User: The target is small ribosomal subunit protein uS17: MNKNEKMVRSLMGTVVSNKMNDTVVVRVERRVKHPKYGKFIKRSTKIHAHDKGNEGQIGDIVTIRECRPISKTKSWTLVKINERAEKVE

The starting antibody Fv, numbered sequentially along each chain, is: VH: EVQLVQSGAEVKKPGSSVKVSCKASGGTFSSSAISWVRQAPGQGLEWMGVITVELGITNYAQKFQGRVTITADESTSTAYMELSSLRSEDTAVYYCARLNRSGLTLDYWGQGTLVTVSS VL: NFMLTQPHSVSESPGKTVTISCTRSSGDIRSIYIQWYQQRPGSAPTTVIYEDNKRPSGVPDRFSGSIDSSSNSASLTISGLKTEDEADYYCQSLDDDGRYDVFGGGTKLTVL

This is the structural model for those sequences.
């Protein structure tokens, strides 16, 4: 990211895949009220984000921002890792 | 020409809920983001939250988390804001506003909806 | 996160110049974009400055925005004041994570 870049509107989510070169797949969740039952349910969207050097690991909580399209499916980029995943082994 | 038209004024009792609508015309609704901002009488602007319409992703101000639900219906080009467990402090004009492409600027505002909470 | 602080009110005579400040409480003002909105009584806000210093189409060039890193603040400057400029003015930015909007408390401009 350029040193002088200012913050633009961003999303926060969980890395669910980092198998592609320079790419993470980030799950962004929202809670919605079920129209019939009134209880909150989870909905999510998967977003492909540019991650030069594959810094993101599955389970990381990350911030992504919109950018000029890098590819057909990738117009988001990783801004920072907010929390590293807990090691599970 | 982008226009946002909101539902009419409402009078509500404490403990009830209100759902304000915001119908968009002009421009592309699905690719937009809609923010909700309220203004209590004589007070400043208070941001409540945003929905990215196509993605269905919401962010809520911490103060309203758990009480506010923002939704969008692409088939009618209408965004909604529902605020539950109303108190007298929720008396305000509620605005919807469309964000520009960068998500920085609230470029187009609805006319506002007065919600009065009284017993 | 941070707050944006504005003076409660400012006043100035027609034809003169007024400056309304917007001070960031913590962190660097240069890392965020500042927007300015004008709200006349009984009306919804409208954008007069975006991205620190840019004017939307239709906003007169007597409205200008600037950033002062030494005082960690943004400013809205209105020259050639007219009576129709009497309004409330709000600065706004995104928070440090780009998820939430932050509004200043607002400034009432009186044109005497």
């Amino acid at each position: 990211m350029n040193k002088n870049e200012k913050m633009v509107r961003s999303l926060m989510g969980t890395v669910v895949s980092n198998k592609m070169n320079d790419t993470v797949v980030v799950r962004v969740e929202r809670r919605v009220k079920h129209p019939k039952y009134g209880k909150f349910i989870k909905r999510s969207t998967k977003i492909h984000a540019h991650d030069k050097g594959n810094e993101g690991q599955i389970g990381d909580i990350v911030t992504i921002r919109e950018c000029r399209p890098i590819s057909k499916t990738k117009s988001w980029t990783l801004v920072k890792i907010n929390e590293r995943a807990e090691k599970v082994e | 020409e982008v226009q946002l038209v909101q539902s009419g004024a409402e009078v509500k009792k404490p403990g009830s809920s209100v759902k304000v609508s915001c119908k968009a015309s002009g421009g592309t609704f699905s690719s937009s983001a809609i923010s909700w901002v309220r203004q209590a009488p004589g007070q400043g602007l208070e941001w409540m939250g945003v929905i990215t319409v196509e993605l269905g992703i919401t962010n809520y101000a911490q103060k309203f988390q758990g009480r506010v639900t923002i939704t969008a219906d692409e088939s009618t080009s209408t965004a909604y804001m529902e605020l539950s467990s109303l108190r007298s402090e929720d008396t305000a004009v509620y605005y919807c506003a469309r964000l520009n492409r960068s998500g920085l600027t609230l470029d187009y505002w609805g006319q506002g909806t007065l919600v009065t909470v009284s017993s | 996160n941070f707050m944006l602080t504005q003076p409660h009110s400012v006043s100035e005579s027609p034809g003169k110049t007024v400056t309304i400040s917007c001070t960031r409480s913590s962190g660097d003002i240069r890392s965020i974009y500042i927007q300015w909105y004008q709200q006349r009584p009984g009306s919804a806000p409208t954008t007069v400055i975006y991205e620190d210093n840019k004017r939307p189409s239709g906003v007169p060039d007597r409205f200008s925005g600037s950033i002062d890193s030494s005082s960690n603040s943004a400013s809205l400057t209105i020259s050639g004041l007219k009576t129709e400029d009497e309004a409330d003015y709000y600065c706004q930015s995104l928070d440090d994570d780009g998820r939430y909007d932050v509004f200043g408390g607002g400034t009432k401009l009186t044109v005497l």

Expert: All structures and binding outcomes here are computed predictions, not measurements.

User: The first trial combines heavy I57M and light D101Y. Heavy Ile57 rests against target Leu11 and Val28, and light Asp101 forms a salt bridge with target Arg9. Is predicted binding better after these changes, or not?

Expert: It's predicted to be far worse, so the starting design remains the current lead. No reliable bound arrangement emerges. Tyrosine cannot replace the charge pairing with target Arg9, though the flexible methionine may also contribute.

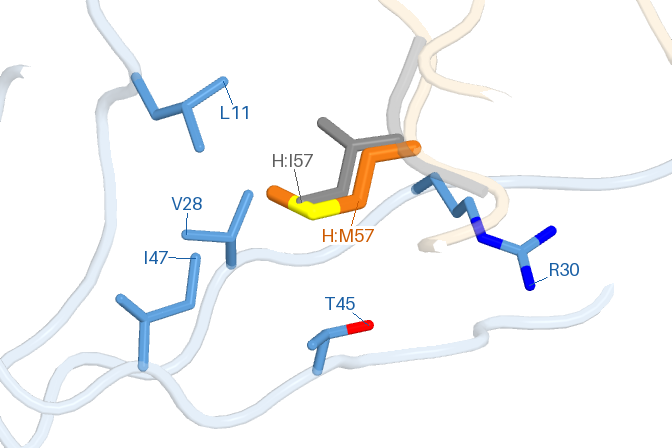
Heavy I57M overlaid on the earlier pose, with the old side chain gray, the new one orange, and target residues including Leu11 and Val28 blue. The close-ups each come from a single predicted structure, whose polar contacts are dashed; a bond that most other predictions lack is treated as absent in the text.

User: Next are heavy L104V and light R30G. Heavy Leu104 contacts target Val8, while light Arg30 grazes target Lys6. Is this variant expected to bind worse?

Expert: No, better, and it becomes the current lead. Both positions keep their contacts, and heavy Ser102 gains packing against target Val8 and a backbone hydrogen bond with target Arg9. The smaller valine may let its loop settle closer, or removing arginine may ease repulsion near target Lys6.

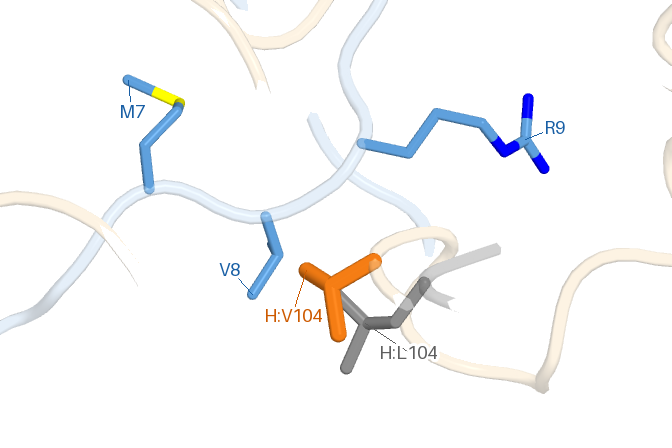
Heavy L104V beside target Met7, Val8 and Arg9.

User: Light G30D and L94T replace a glycine skimming target Lys6 and a leucine lying against target Val8 and Arg9. Relative to the current lead, is predicted binding tighter or looser?

Expert: Much looser, with no dependable placement. Threonine is shorter and more polar than leucine and may lose its packing, but the aspartate's effect cannot be separated.

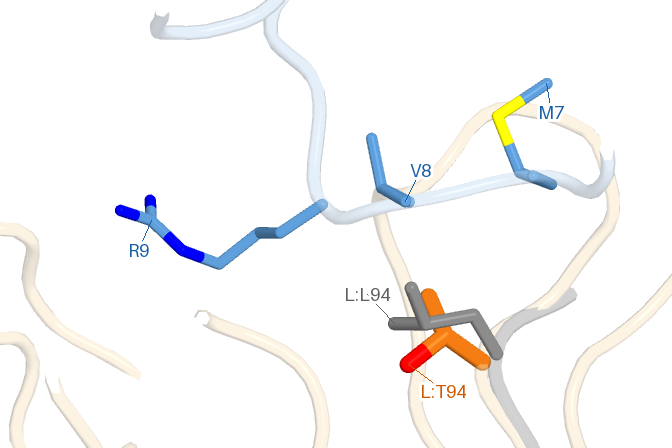
Light L94T overlaid on the earlier pose, near target Val8 and Arg9.

User: Consider light D96I and G98L. Light Asp96 brushes target Met7 and Lys80, and light Gly98 bonds backbone to backbone with target Ser10. Is modelled binding better, or not?

Expert: It's far worse in the prediction, and the contacts are uncertain. Leucine might crowd the backbone pairing, or isoleucine might reshape the loop.

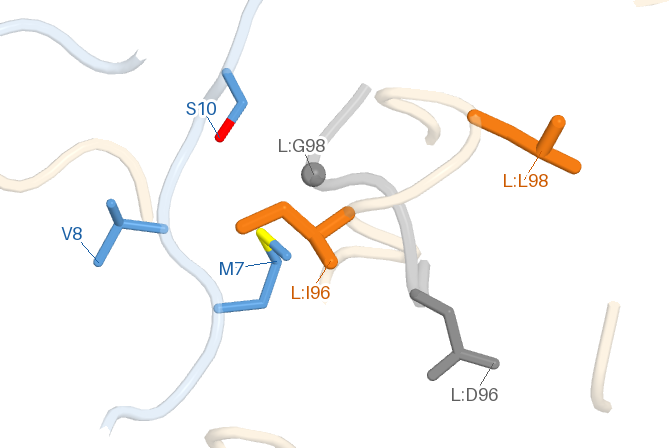
Light G98L and D96I overlaid on the earlier pose, near target Met7 and Ser10.

User: Heavy T52S and light R99A replace a threonine just reaching target Leu11 and an arginine resting on target Met12. Is this variant expected to bind worse?

Expert: Yes, worse, so neither is kept. Heavy Ser52 has no steady contact, and light Ala99 makes a backbone hydrogen bond to target Arg9 but loses target Met12. Light Leu94 gains target Met7, while heavy Arg101 comes near target Arg68. Lost packing and that meeting of positive charges probably outweigh the gains.

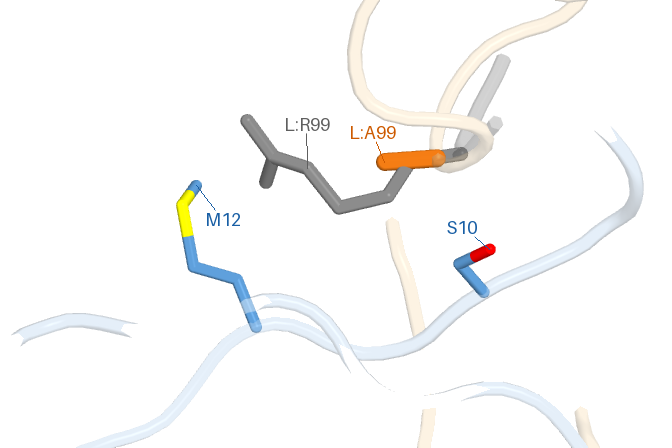
Light R99A beside target Ser10 and Met12.

User: Now heavy L55N and V104Y. Heavy Leu55 leans on target Trp76 and hydrogen-bonds through its backbone to target Arg30; heavy Val104 contacts target Val8. Is the prediction tighter or looser than the current lead?

Expert: Far looser, without a convincing complex. Asparagine is probably a poor partner for the tryptophan ring, and tyrosine may be too bulky beside target Val8.

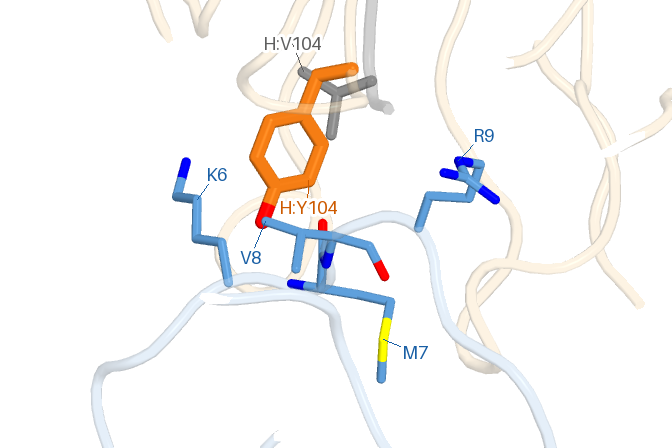
Heavy V104Y overlaid on the earlier pose, near target Val8 and Arg9.

User: Heavy L55D and light L94I alter the leucine on target Trp76 and the one on target Val8 and Arg9. Does predicted binding improve, or not?

Expert: It's predicted to be much worse, with no trustworthy contacts. Aspartate puts charge at a hydrophobic contact, while isoleucine branches closer to the backbone than leucine and may fit poorly. Either could be responsible.

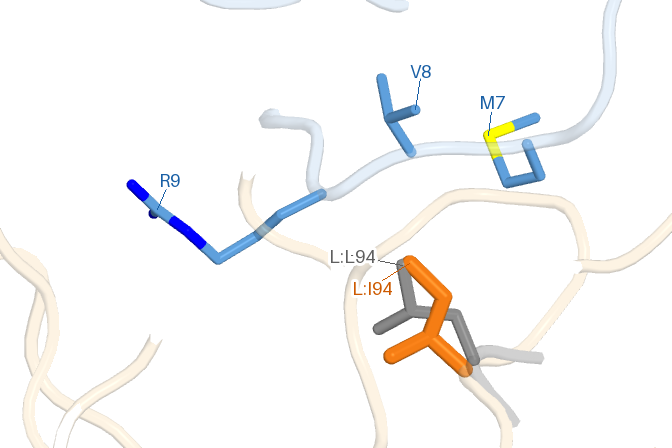
Light L94I overlaid on the earlier pose, near target Val8 and Arg9.

User: Take light S31T and D97M. Light Ser31 pairs backbones with target Met7, and light Asp97 forms a salt bridge with target Lys80. Is the variant expected to bind worse?

Expert: No, about equally, and the current lead stays. Light Thr31 keeps the backbone bond. Light Met97 gives up the salt bridge and only brushes target Met7 and Ser10, while light Arg99 loses target Met12. The contacts don't explain why these losses cost so little.

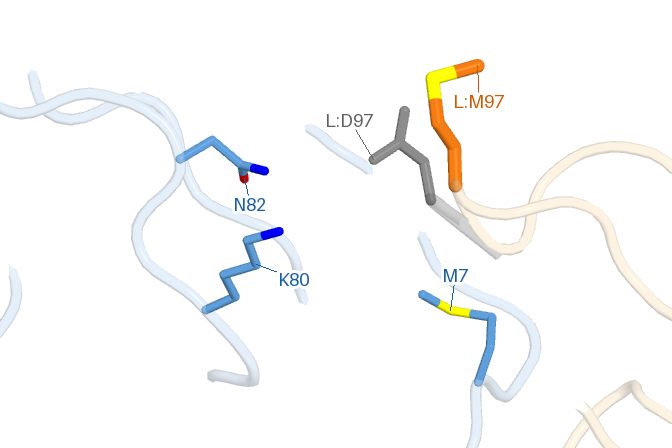
Light D97M with target Met7, Lys80 and Asn82.

User: Light G98D and R99I replace the glycine bonded to target Ser10 and the arginine against target Met12. Compared with the current lead, is modelled binding tighter or looser?

Expert: Much looser, and the antibody cannot be placed reliably. Changing these neighbors together may distort the loop that pairs with the target's backbone.

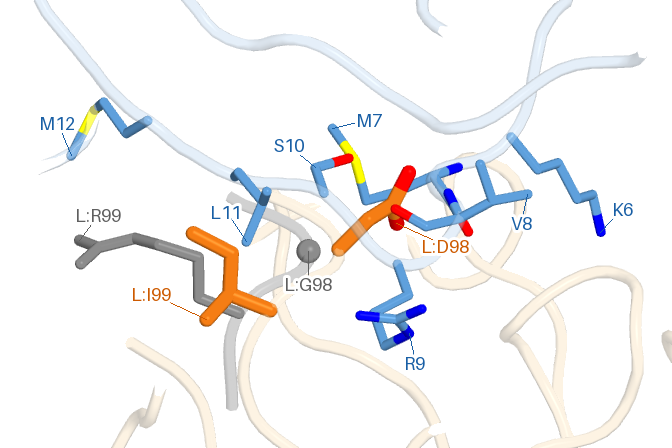
Light G98D and R99I overlaid on the earlier pose, near target Ser10 and Met12.

User: Light D95M and R99D alter an aspartate grazing target Met7 and that same arginine on target Met12. Is predicted binding better, or not?

Expert: It's far worse by prediction, with no clear binding arrangement. Aspartate lacks arginine's long packing surface and reverses its charge, though light Asp95 might also matter for loop shape.

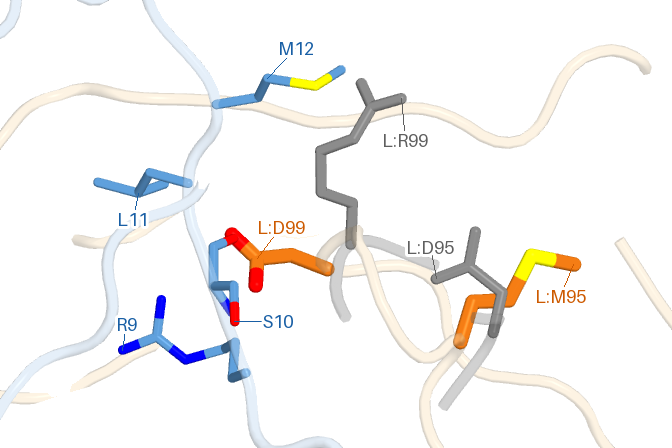
Light R99D and D95M overlaid on the earlier pose, near target Arg9 and Met12.

User: Light I32V changes an isoleucine whose backbone hydrogen-bonds to target Lys6. Is this variant expected to bind worse?

Expert: No, better, and it becomes the current lead. Light Val32 keeps the bond, and light Leu94 now also rests against target Met7. This lone change earns the credit, perhaps because trimming one carbon lets the neighboring loops sit more snugly.

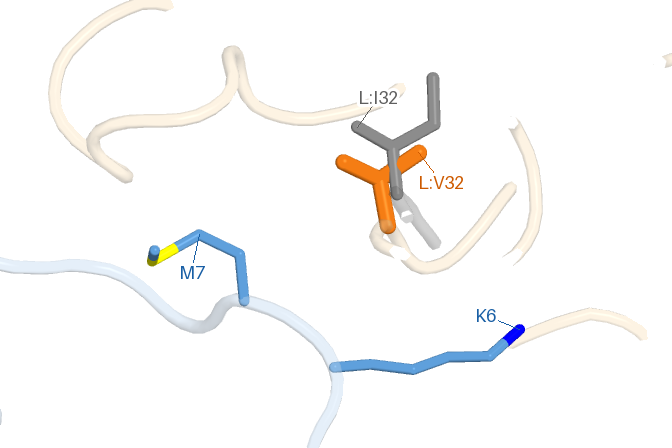
Light I32V beside target Lys6 and Met7.

User: Heavy G56E and light V32W replace residues whose backbones bond to target Arg30 and Lys6, respectively. Is predicted binding tighter or looser than the current lead's?

Expert: Far looser, with no credible bound structure. Tryptophan may overfill a place that suits valine, or glutamate may restrict a turn that glycine allows.

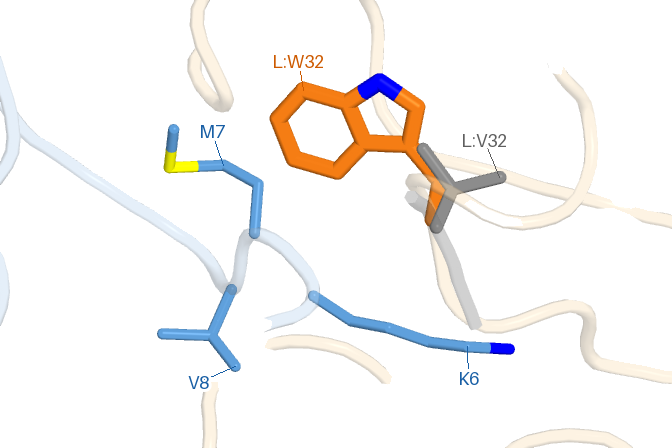
Light V32W with target Lys6, Met7 and Val8.

User: Heavy A33I and E54K alter two residues without steady target contacts. Is modelled binding better afterward, or not?

Expert: Better, yes, and both join the current lead. Heavy Lys54 forms a salt bridge with target Glu66, and heavy Ile33 grazes target Arg9. Target Arg30 gains packing from heavy Ile57 but loses its bond to heavy Gly56. Matching the target's negative charge is the likeliest reason, although this trial doesn't isolate it.

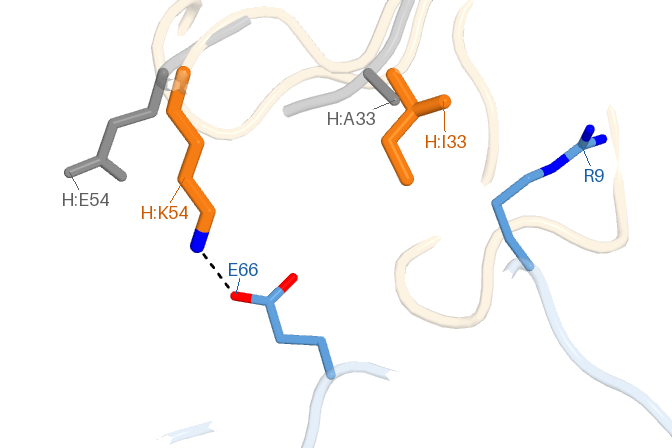
Heavy E54K and A33I with target Glu66 and Arg9.

User: Light V32D and Y33Q both involve target Lys6, which bonds to the valine's backbone and lies against the tyrosine. Is the variant expected to bind worse?

Expert: Yes, far worse, and its contacts are unresolved. An acid near lysine looks attractive, but it may not compensate for losing the aromatic ring and valine's hydrophobic surface.

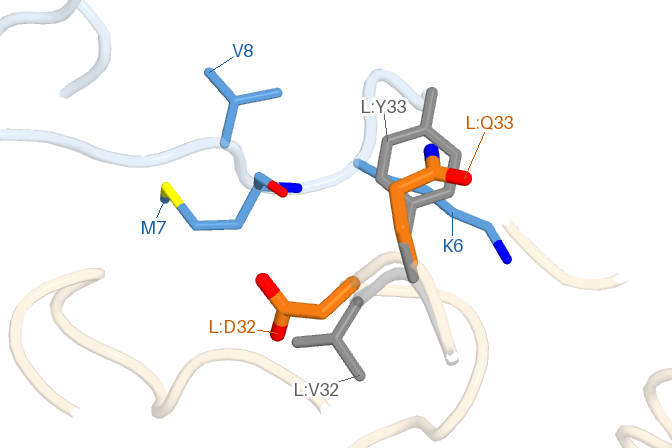
Light Y33Q and V32D overlaid on the earlier pose, near target Lys6.

User: How about heavy N59Y with light G98P? Heavy Asn59 has no consistent contact, and light Gly98 pairs with target Ser10. Against the current lead, is predicted binding tighter or looser?

Expert: Neither; predicted affinity roughly matches, so the current lead stays. Heavy Tyr59 contacts target Leu11 and bonds to target Met12's backbone. Light Pro98 keeps the backbone pairing and nestles against target Met7 and Ser10, so glycine isn't indispensable. However, light Asp96 and Asp97 lose their bonds to target Lys80, and the latter also loses target Asn82, plausibly cancelling the gains.

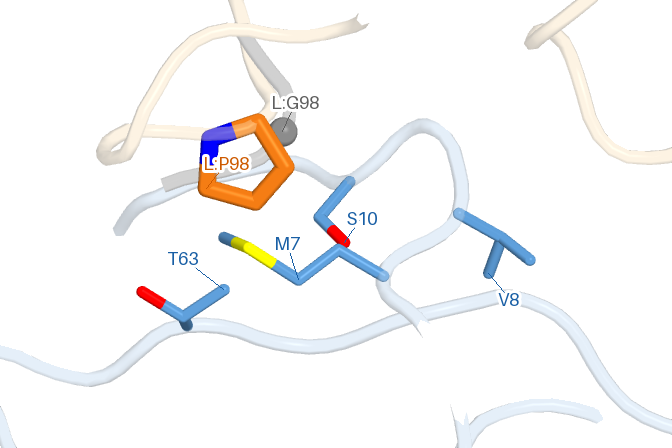
Light G98P beside target Met7 and Ser10.

User: Heavy I57D and light D101Q replace the isoleucine against target Leu11, Val28 and Arg30 and the aspartate paired with target Arg9. Is predicted binding better, or not?

Expert: It's predicted to be much worse, with no reliable placement. One change puts charge against a hydrophobic patch and the other removes a salt bridge partner, so both are plausible causes.

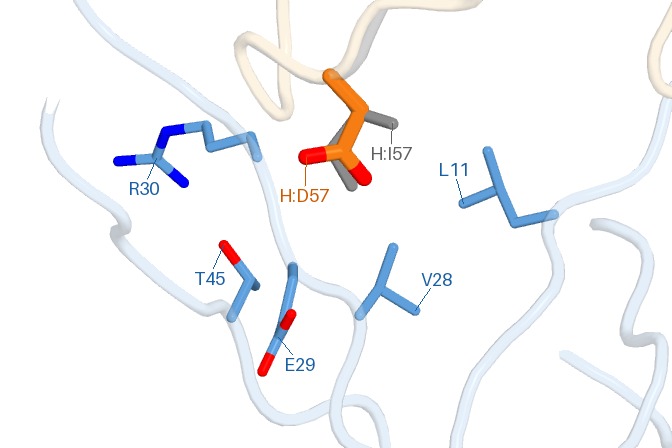
Heavy I57D overlaid on the earlier pose, near target Leu11, Val28 and Arg30.

User: Heavy G103Y and light G98R replace glycines whose backbones bond to target Arg9 and Ser10, respectively. Is this variant expected to bind worse?

Expert: Yes, far worse, and the complex is uncertain. Large side chains may block the close approach those hydrogen bonds need.

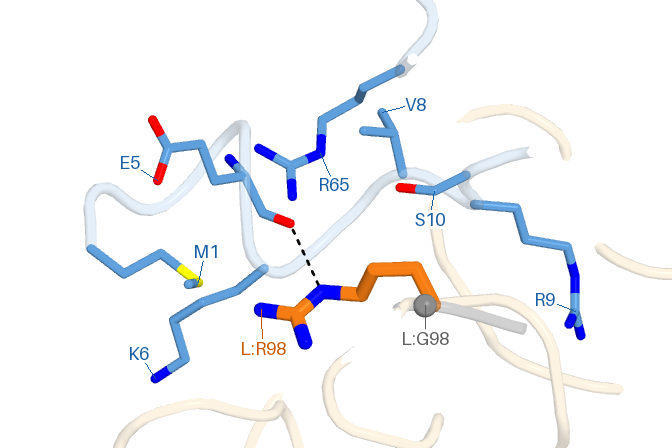
Light G98R with target residues including Val8, Arg9 and Ser10.

User: Heavy K54I and V104T alter the lysine paired with target Glu66 and the valine on target Val8. Relative to the current lead, is modelled binding tighter or looser?

Expert: Looser, so neither is kept. Heavy Ile54 makes no steady contact, heavy Thr104 still meets target Val8, and light Leu94 loses target Met7. The missing salt bridge probably matters, though threonine's polarity could too.

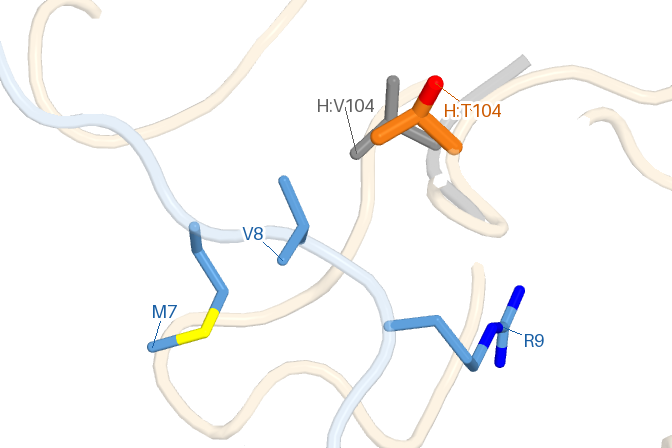
Heavy V104T beside target Met7, Val8 and Arg9.

User: Which design comes out best overall?

Expert: The one carrying heavy A33I, E54K and L104V with light R30G and I32V. It is predicted to bind far better than the start, with moderate confidence in its interface.

Its sequence is: VH: EVQLVQSGAEVKKPGSSVKVSCKASGGTFSSSIISWVRQAPGQGLEWMGVITVKLGITNYAQKFQGRVTITADESTSTAYMELSSLRSEDTAVYYCARLNRSGVTLDYWGQGTLVTVSS VL: NFMLTQPHSVSESPGKTVTISCTRSSGDIGSVYIQWYQQRPGSAPTTVIYEDNKRPSGVPDRFSGSIDSSSNSASLTISGLKTEDEADYYCQSLDDDGRYDVFGGGTKLTVL

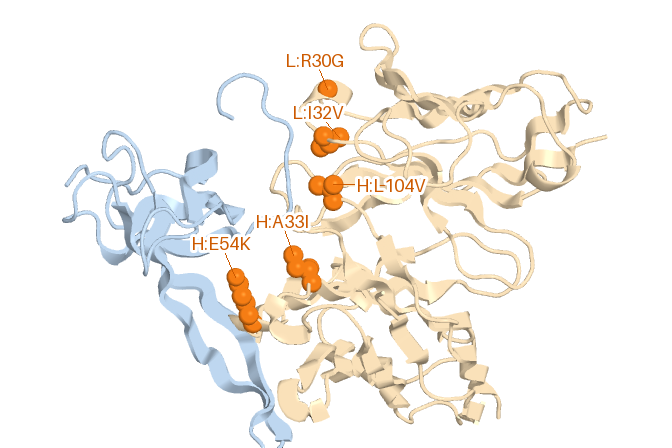
The whole final complex, with the target pale blue, the binder pale orange, and side chains that differ from the start as orange spheres.

User: What does this target want from a binder?

Expert: The predictions favor a close fit along target Lys6 to Ser10, with backbone hydrogen bonds from heavy Ser102 and Gly103 and light Ser31, Val32, Gly98 and Arg99. Compact valine suits light position 32 and probably heavy position 104. Light Tyr33 and Leu94 supply aromatic and aliphatic packing, and the long light Arg99 reaches target Met12. Hydrophobic heavy Leu55 covers target Trp76, while heavy Ile57 covers target Leu11 and Val28.

They also favor locally matched charges: light Asp52 with target Lys6, light Asp101 with target Arg9, and heavy Lys54 with target Glu66. The bridge from light Asp97 to target Lys80 appears more negotiable.

Most changes come in pairs, so individual blame is tentative. Still, the predictions argue against bulky residues beside the backbone pairings, polar or charged replacements at hydrophobic contacts, and removing the acid that meets target Arg9.